Researcher: The nanobody covers a helical face of its target, Gp62, and the adjoining loops.

The target sequence is: MVYRSRMNTPSQLSPFETLCLAVSLCDSQADFARRVGVSPQAASNWIKRDRRAPIEACPFVERAVDDPRVVCETLRPDYQGWVVLRQLMLRGDESLREQKELAG

The starting binder is: QVQLQESGGGLVQPGGSLRLSCAASGFDVDYHAMSWVRQAPEKGLEWVSTIIVMLDSIYYKDSVKGRFTVSRDNAKNTLYLQMNSLKPEDAAQYYCARTRNFDNPMTVGGIDLRGQGTQVTVSS

Here is the predicted structure of the unmutated complex.
């Protein structure tokens, strides 16, 4: 039996725990794969073999489950490029918002 | 179509034992955090235990540790709560629940599915 206490690190999940949480927010492992846009075998390999999501899949996992605990930074905290990717995402959102305002 | 069905409750004397069952349909318990919670008359829900099969993790409320054991049967998509050394304070309606709280598994929060419950009565 593994005891996980809030006294150690509340709300802090390992990459594997974060991936498992993402799957649990879907109806099944197959549903998770569909939402992310990968094969069921790829999703199975992430859980059973790799015990983490690949870096390139993390943005799709984050969008697929839409939960503040499941984000790129918790799925792969070992990747240092999330700051750059978040900046690109923010630029995209700002550009789309500006287009809507100019059209209106 | 997605549901939980609890059974196995009953009347026992203090120190007795019961085994509760939770049959799931429409989803696989192995991919979710599953909890047992209970409610005594005129009280709120109280967390009892949580199992997260994918993480090989089981959590128990301190007052039930050593007396209660959660287990599962993969072939039947069913969870069990073995309750030994029952006390009057264990008397309650027991519910099996699916929860989204991986990062705080020792709570009643985040329940998105539960059954109708099964009654456990402990009396001399």
């Amino acid at each position: 039996m593994v005891y996980r206490s809030r006294m150690n690190t509340p709300s802090q999940l390992s990459p594997f725990e974060t991936l498992c949480l993402a799957v649990s927010l879907c109806d099944s492992q197959a549903d998770f794969a569909r939402r992310v846009g990968v094969s069921p075998q790829a999703a199975s390999n992430w859980i059973k073999r790799d015990r983490r999501a690949p870096i390139e899949a993390c943005p799709f996992v984050e969008r697929a489950v839409d939960d503040p605990r499941v984000v790129c930074e918790t799925l792969r905290p070992d990747y240092q490029g999330w700051v750059v990717l978040r900046q690109l995402m923010l630029r995209g959102d700002e550009s789309l918002r500006e287009q809507k305002e100019l059209a209106g | 179509q997605v549901q939980l069905q609890e059974s196995g409750g009953g009347l026992v004397q203090p120190g007795g034992s019961l085994r509760l069952s939770c049959a799931a349909s429409g989803f696989d318990v192995d991919y979710h955090a599953m909890s047992w919670v209970r409610q005594a008359p005129e009280k709120g829900l109280e967390w009892v235990s949580t199992i997260i099969v994918m993480l090989d993790s089981i959590y128990y409320k301190d007052s039930v540790k050593g007396r209660f054991t959660v287990s599962r049967d993969n072939a039947k998509n069913t969870l069990y709560l073995q309750m030994n050394s029952l006390k009057p304070e264990d008397a309650a309606q027991y519910y099996c629940a699916r929860t989204r709280n991986f990062d705080n598994p020792m709570t009643v929060g985040g329940i998105d599915l539960r059954g109708q419950g099964t009654q456990v009565t402990v009396s001399s």

Modeller: All structures and binding effects here come from calculation rather than measurement. Numbering is sequential along each chain, not an antibody scheme. Every edit is to the binder, and each variant is compared with the parent, the best design so far.

Researcher: Binder Met54, in CDR2, rests against target Cys20. What does p.Met54Thr do?

Modeller: Predicted affinity falls sharply, and no reliable pose emerges. Threonine is probably too short and polar for this hydrophobic patch.

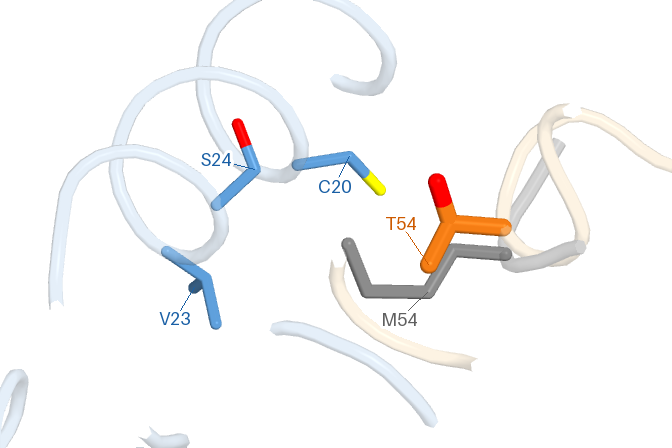
The edit p.Met54Thr is overlaid on the parent's pose, with the old side chain gray, the new one orange, and target Cys20, Val23 and Ser24 blue. Each close-up shows one of several predicted models, with close polar atoms joined by dashes; the text counts only contacts that most of the models share.

Researcher: And p.Asn101Gln, in CDR3, where the asparagine only grazes target Arg69?

Modeller: The calculation strongly disfavors it and cannot place the binder confidently. So faint a contact doesn't explain this; asparagine may support the loop's shape.

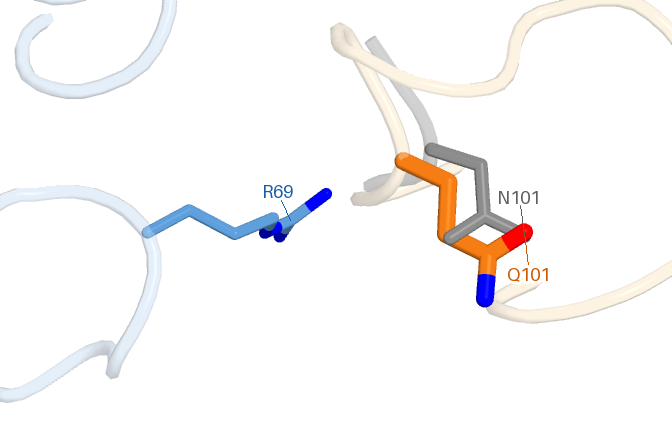
Here p.Asn101Gln is overlaid on the parent's pose beside target Arg69.

Researcher: Binder Leu55 lies against target Phe16, Glu17 and Cys20, while binder Asp103 touches target Leu13 and forms a salt bridge with Arg69. What about p.Leu55Phe with p.Asp103Glu?

Modeller: Together they are predicted to be very harmful, leaving no dependable pose. The ring might crowd the helix, but neither edit is isolated here.

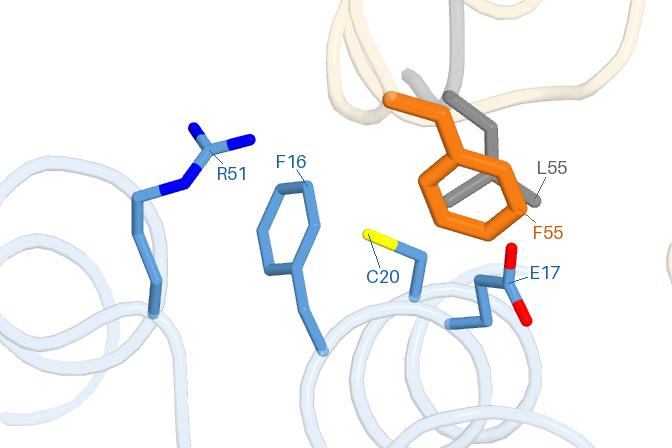
The edit p.Leu55Phe appears with target Phe16, Glu17, Cys20 and Arg51.

Researcher: Suppose that leucine takes p.Leu55Ile, alongside p.Ile58Leu, where the CDR2 isoleucine touches target Met1?

Modeller: Predicted affinity drops steeply, and the placement is uncertain. Both edits preserve hydrophobicity, so branching probably matters at one or both sites.

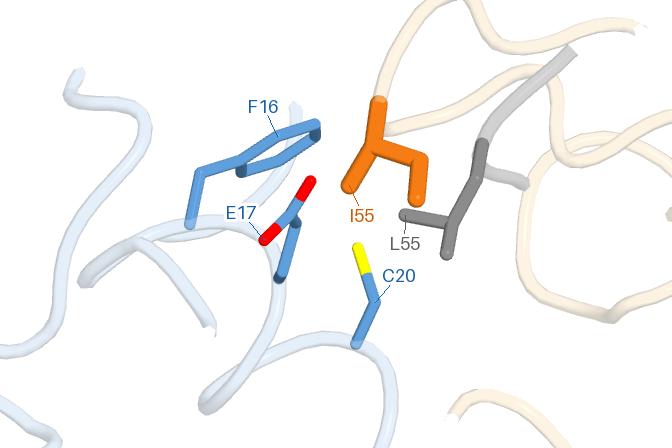
Target Phe16, Glu17 and Cys20 are drawn with p.Leu55Ile.

Researcher: Binder His32, in CDR1, hydrogen-bonds to target Ser24's backbone. Binder Arg100, in CDR3, touches target Leu25 and makes a backbone hydrogen bond to the similarly charged target Arg69. How do p.His32Ser and p.Arg100Gln fare?

Modeller: They are heavily disfavored by the calculation, with no trustworthy pose. Lost contacts may outweigh any relief of charge repulsion, though either edit could be responsible.

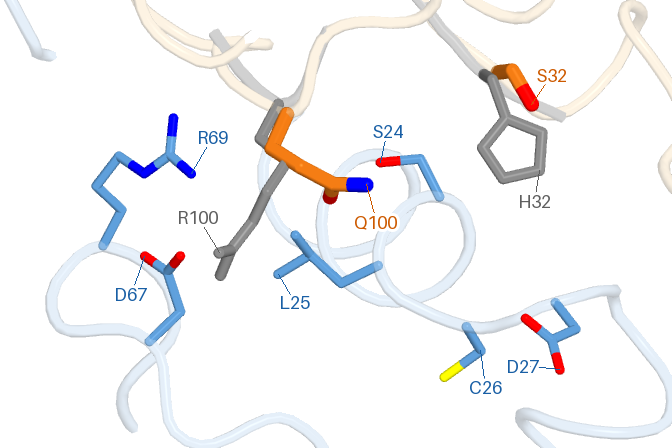
Both p.Arg100Gln and p.His32Ser are overlaid on the parent's pose near target Ser24, Leu25 and Arg69.

Researcher: Binder Tyr31, in CDR1, leans on target Gln29. What follows from p.Tyr31Ile?

Modeller: Predicted affinity rises, and this becomes the parent. Ile31 meets target Val23 and Ser28, while binder Met54 gains target Val23 and Ile47. The compact side chain seems to let both loops settle against hydrophobic surface.

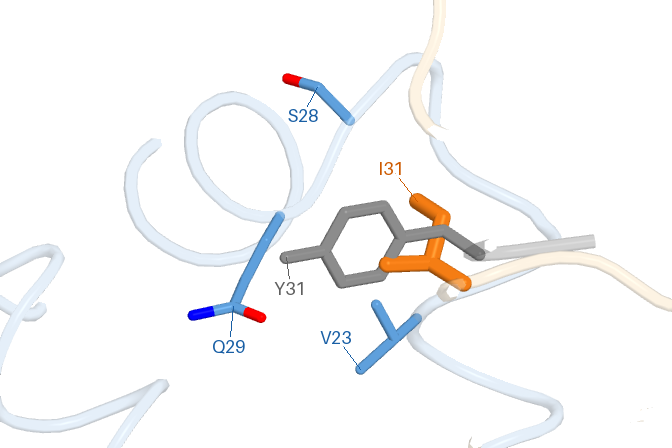
The edit p.Tyr31Ile appears with target Val23, Ser28 and Gln29.

Researcher: What about p.Asp56Met, where the CDR2 aspartate brushes target Met1 and Val2?

Modeller: It is predicted to be harmful. The pose shifts, with Met56 touching target Met1 and pairing backbones with target Arg4. Binder Ile51 and Val53 reach target Tyr3, and binder Ser57 hydrogen-bonds to target Arg6. These added contacts don't explain the decline.

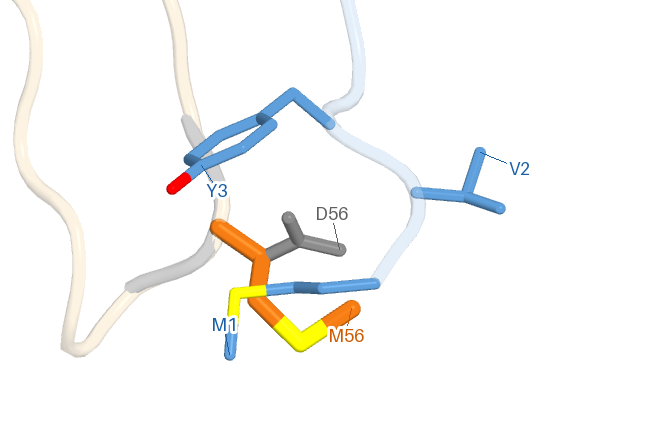
For p.Asp56Met, the parent is overlaid on the new pose near target Met1, Val2 and Tyr3.

Researcher: Binder Ser57, in CDR2, skims target Val2, and binder Pro105, in CDR3, has no steady target contact. What of p.Ser57Asp with p.Pro105Glu?

Modeller: Predicted affinity falls a long way, with no convincing pose. Added negative charge or altered loop shape could be the cause.

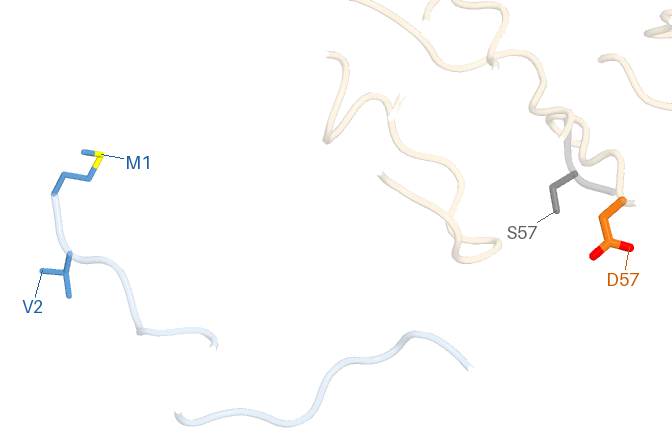
Target Met1 and Val2 accompany p.Ser57Asp.

Researcher: And p.Pro105Gly at that proline, with p.His32Asn, where the histidine rests on target Ser24?

Modeller: The calculation favors the pair, and both carry forward. Asn32 only grazes target Ser24, and Gly105 makes no steady contact. In a shifted pose, binder Ile31 touches that serine and binder Arg100 hydrogen-bonds to its backbone and side chain. Binder Leu55 loses target Cys20, and binder Asp103 its bridge to target Arg69. The gain may come from reseating around the serine, through either edit or both.

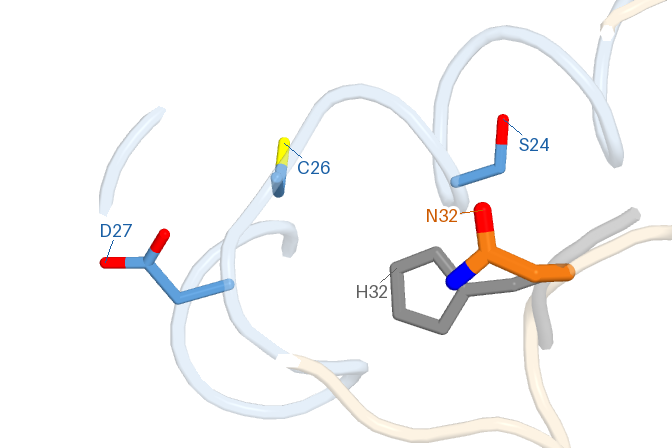
The edit p.His32Asn appears with target Ser24, Cys26 and Asp27.

Researcher: Binder Asp103 now bridges to target Arg4 and touches target Leu13. What does p.Asp103Glu do alone?

Modeller: It is predicted to be harmless but no better, so the parent stays. Glu103 touches target Gln12 and Leu13 without the salt bridge, perhaps an even trade.

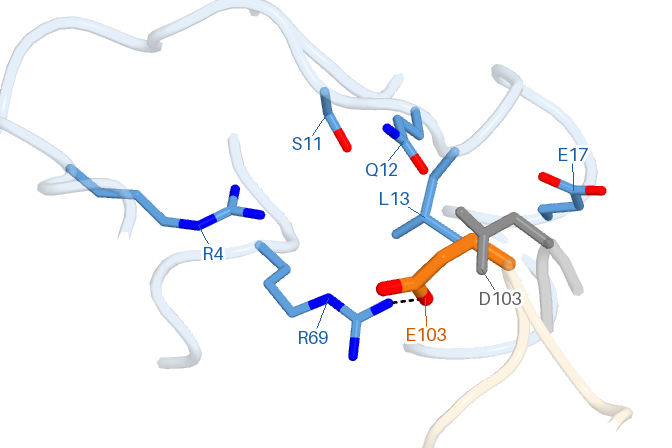
Target Arg4, Gln12, Leu13 and Arg69 are drawn with p.Asp103Glu.

Researcher: Binder Arg100 lies on target Leu21 and Leu25 while bonding to Ser24. How about p.Arg100His?

Modeller: That is strongly disfavored by the calculation. His100 keeps target Leu25 and a bond to Ser24, and its backbone bonds to target Arg69. But the pose shifts, target Leu21 and Ser24's backbone are released, and binder Asp103 leaves target Leu13. Histidine probably lacks arginine's reach.

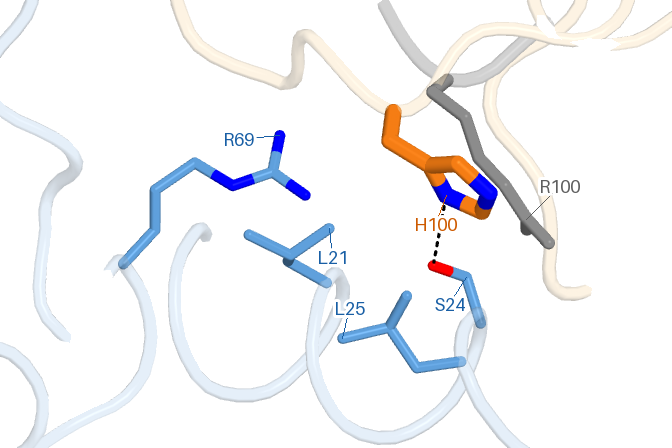
The edit p.Arg100His appears with target Leu21, Ser24, Leu25 and Arg69.

Researcher: Binder Asn32 just brushes target Ser24. What happens with p.Asn32Asp?

Modeller: Predicted affinity plunges, and no reliable pose remains. Size hardly changes, so negative charge is the likely problem, possibly because target Asp27 is nearby.

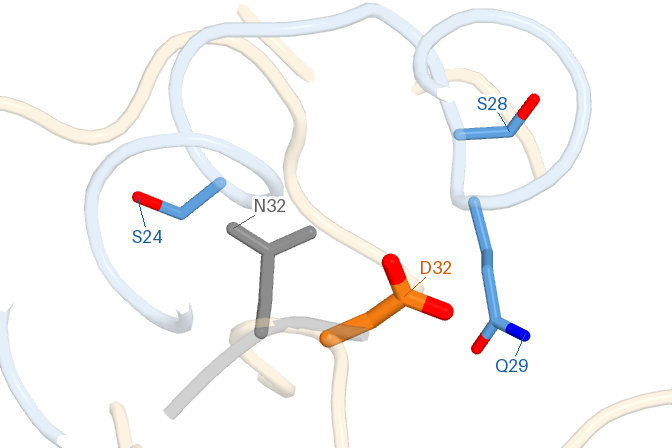
Target Ser24, Ser28 and Gln29 accompany p.Asn32Asp.

Researcher: And p.Asp103Ile, replacing the aspartate that meets target Arg4 and Leu13?

Modeller: It is predicted to be very harmful, with the placement unresolved. Isoleucine cannot pair with the target's arginines, suggesting that an acid matters here.

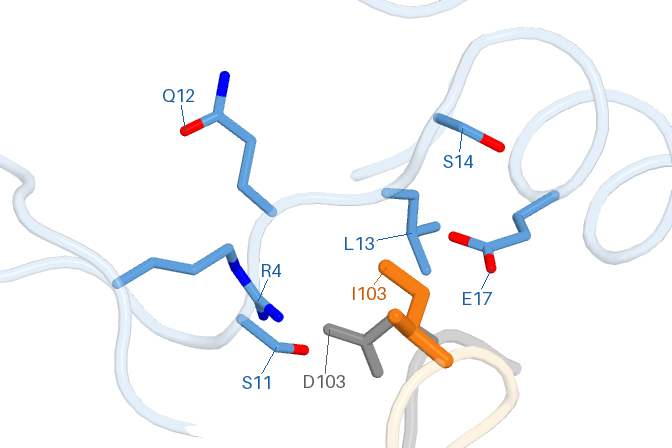
Here p.Asp103Ile is overlaid on the parent's pose near target Arg4, Gln12 and Leu13.

Researcher: Binder Ile31 contacts target Val23, Ser24 and Ser28. How does p.Ile31Leu compare?

Modeller: The calculation heavily disfavors it and finds no dependable pose. Isoleucine's branch near the backbone probably fits in a way that leucine's cannot.

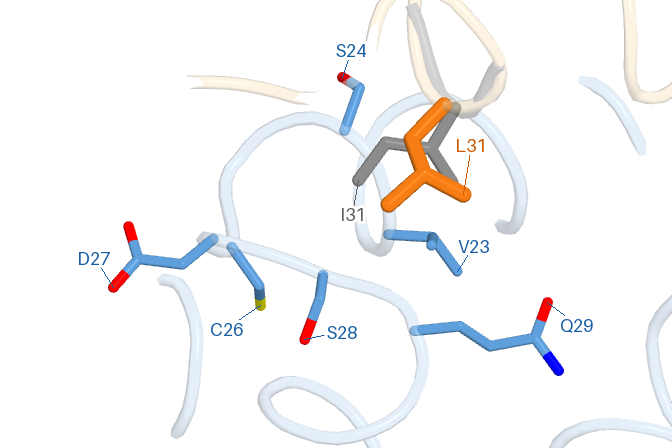
The parent's pose carries an overlay of p.Ile31Leu near target Val23, Ser24 and Ser28.

Researcher: What of p.Asn32Thr with p.Arg100Tyr? The asparagine grazes target Ser24, and the arginine engages target Leu21, Ser24 and Leu25.

Modeller: Predicted affinity falls greatly, without a credible pose. Losing arginine's reach would fit the histidine result, but threonine may contribute.

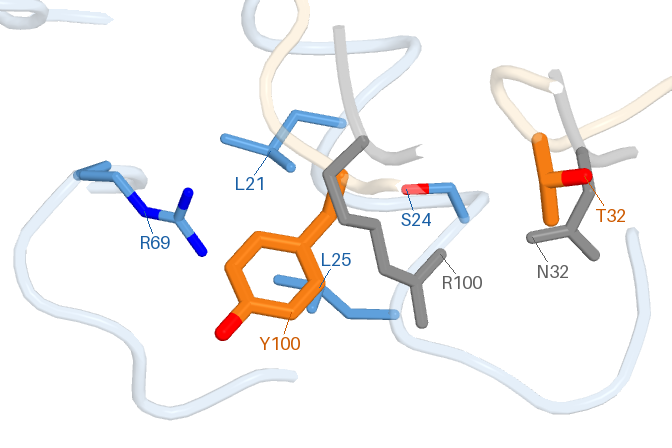
Both p.Arg100Tyr and p.Asn32Thr appear with target Leu21, Ser24, Leu25 and Arg69.

Researcher: And p.Asn32Ser at that light contact, with p.Ser57Lys, where the serine now has no steady target partner?

Modeller: The pair is predicted to be helpful and joins the parent. Ser32 still only brushes target Ser24, while Lys57 forms a salt bridge with target Glu17. Binder Asp28 pairs backbones with target Asp27, and binder Leu55 regains target Cys20, though binder Arg100 loses its bond to target Ser24's side chain. The new charge pair plausibly helps, but its share isn't isolated.

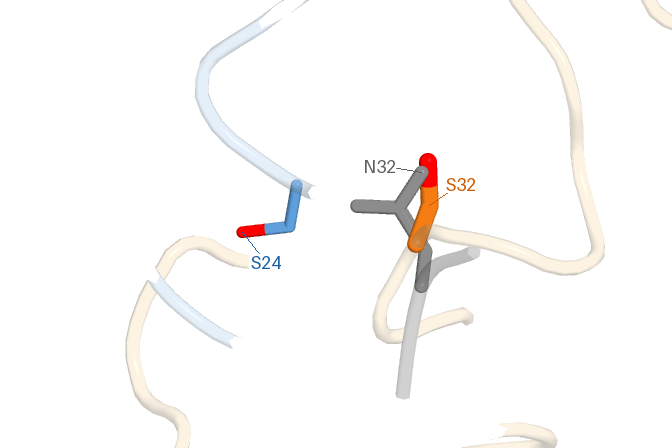
Target Ser24 is drawn with p.Asn32Ser.

Researcher: Binder Met54 sits against target Cys20, Val23 and Ile47. What does p.Met54Ile do?

Modeller: Predicted affinity is about unchanged, and methionine stays. Isoleucine covers the same residues, suggesting that threonine's trouble is polarity or size rather than branching.

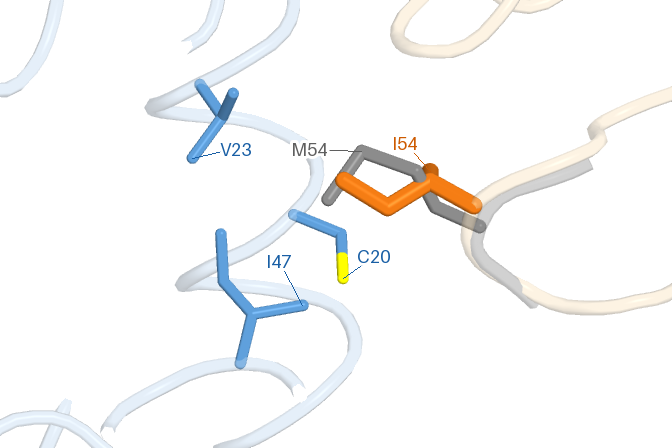
The edit p.Met54Ile appears with target Cys20, Val23 and Ile47.

Researcher: In this parent, binder Asp103 touches target Pro10 and Leu13. How does p.Asp103Glu fare here?

Modeller: It is favored by the calculation and carried forward. Glu103 keeps target Leu13 and forms a salt bridge with target Arg69. Its extra length probably helps now because it adds a bridge, whereas in the earlier parent it gives one up.

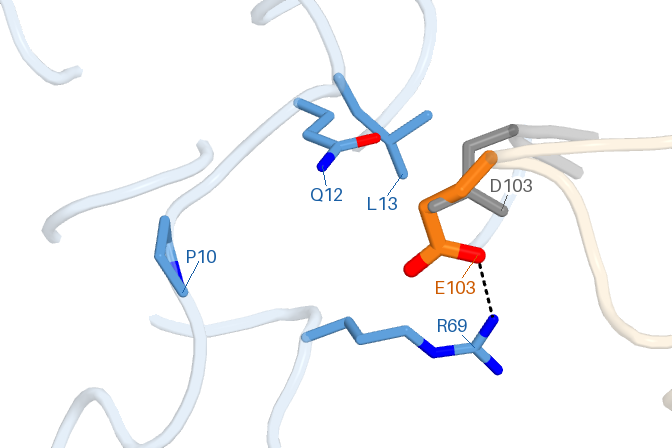
Target Pro10, Gln12, Leu13 and Arg69 accompany p.Asp103Glu.

Researcher: Binder Met54 covers target Cys20, Val23 and Ile47, and binder Arg100 meets target Ser24, Leu25 and Arg69. What about p.Met54Leu with p.Arg100Leu?

Modeller: Predicted affinity falls sharply. Leu54 loses target Ile47, and Leu100 retains only its backbone bond to target Arg69. Either loss could matter.

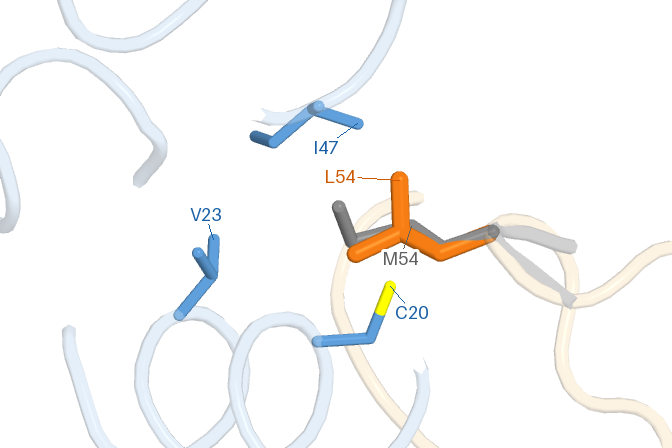
The edit p.Met54Leu appears with target Cys20, Val23 and Ile47.

Researcher: Where does that leave the design?

Modeller: The best overall carries p.Tyr31Ile, p.His32Ser, p.Ser57Lys, p.Asp103Glu and p.Pro105Gly. The calculation greatly favors it over the start and models its interface confidently.

Its sequence is: QVQLQESGGGLVQPGGSLRLSCAASGFDVDISAMSWVRQAPEKGLEWVSTIIVMLDKIYYKDSVKGRFTVSRDNAKNTLYLQMNSLKPEDAAQYYCARTRNFENGMTVGGIDLRGQGTQVTVSS

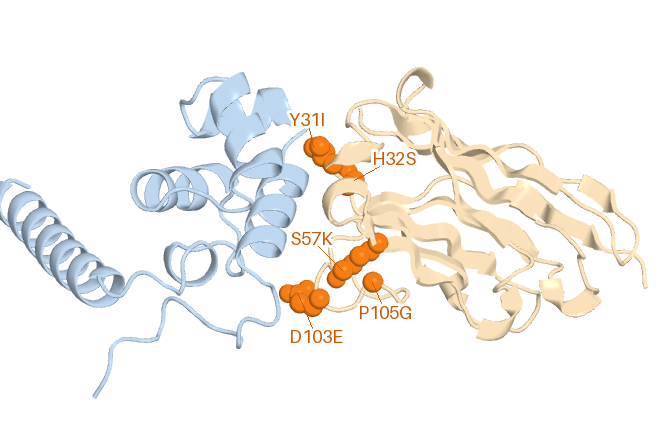
The whole complex shows the target pale blue and the binder pale orange, with side chains that differ from the start as orange spheres.

Researcher: What does this target want from a binder?

Modeller: The predictions favor well-fitted hydrophobic side chains along the helix: binder Ile31 at target Val23, methionine or isoleucine at binder position 54 reaching target Ile47, and binder Leu55 at target Phe16. Binder Phe102, never varied, covers target Leu13, Cys20, Leu21 and Ser24. Around these, they favor binder Arg100 bonding to target Ser24's backbone, binder Glu103 pairing with target Arg69 and, on evidence from paired edits, binder Lys57 facing target Glu17 with a small, neutral residue at binder position 32.

On the binder, they argue against leucine at 31, aspartate at 32, threonine at 54, methionine at 56, glutamine at 101, replacing Arg100, and trading the acid at 103 for isoleucine.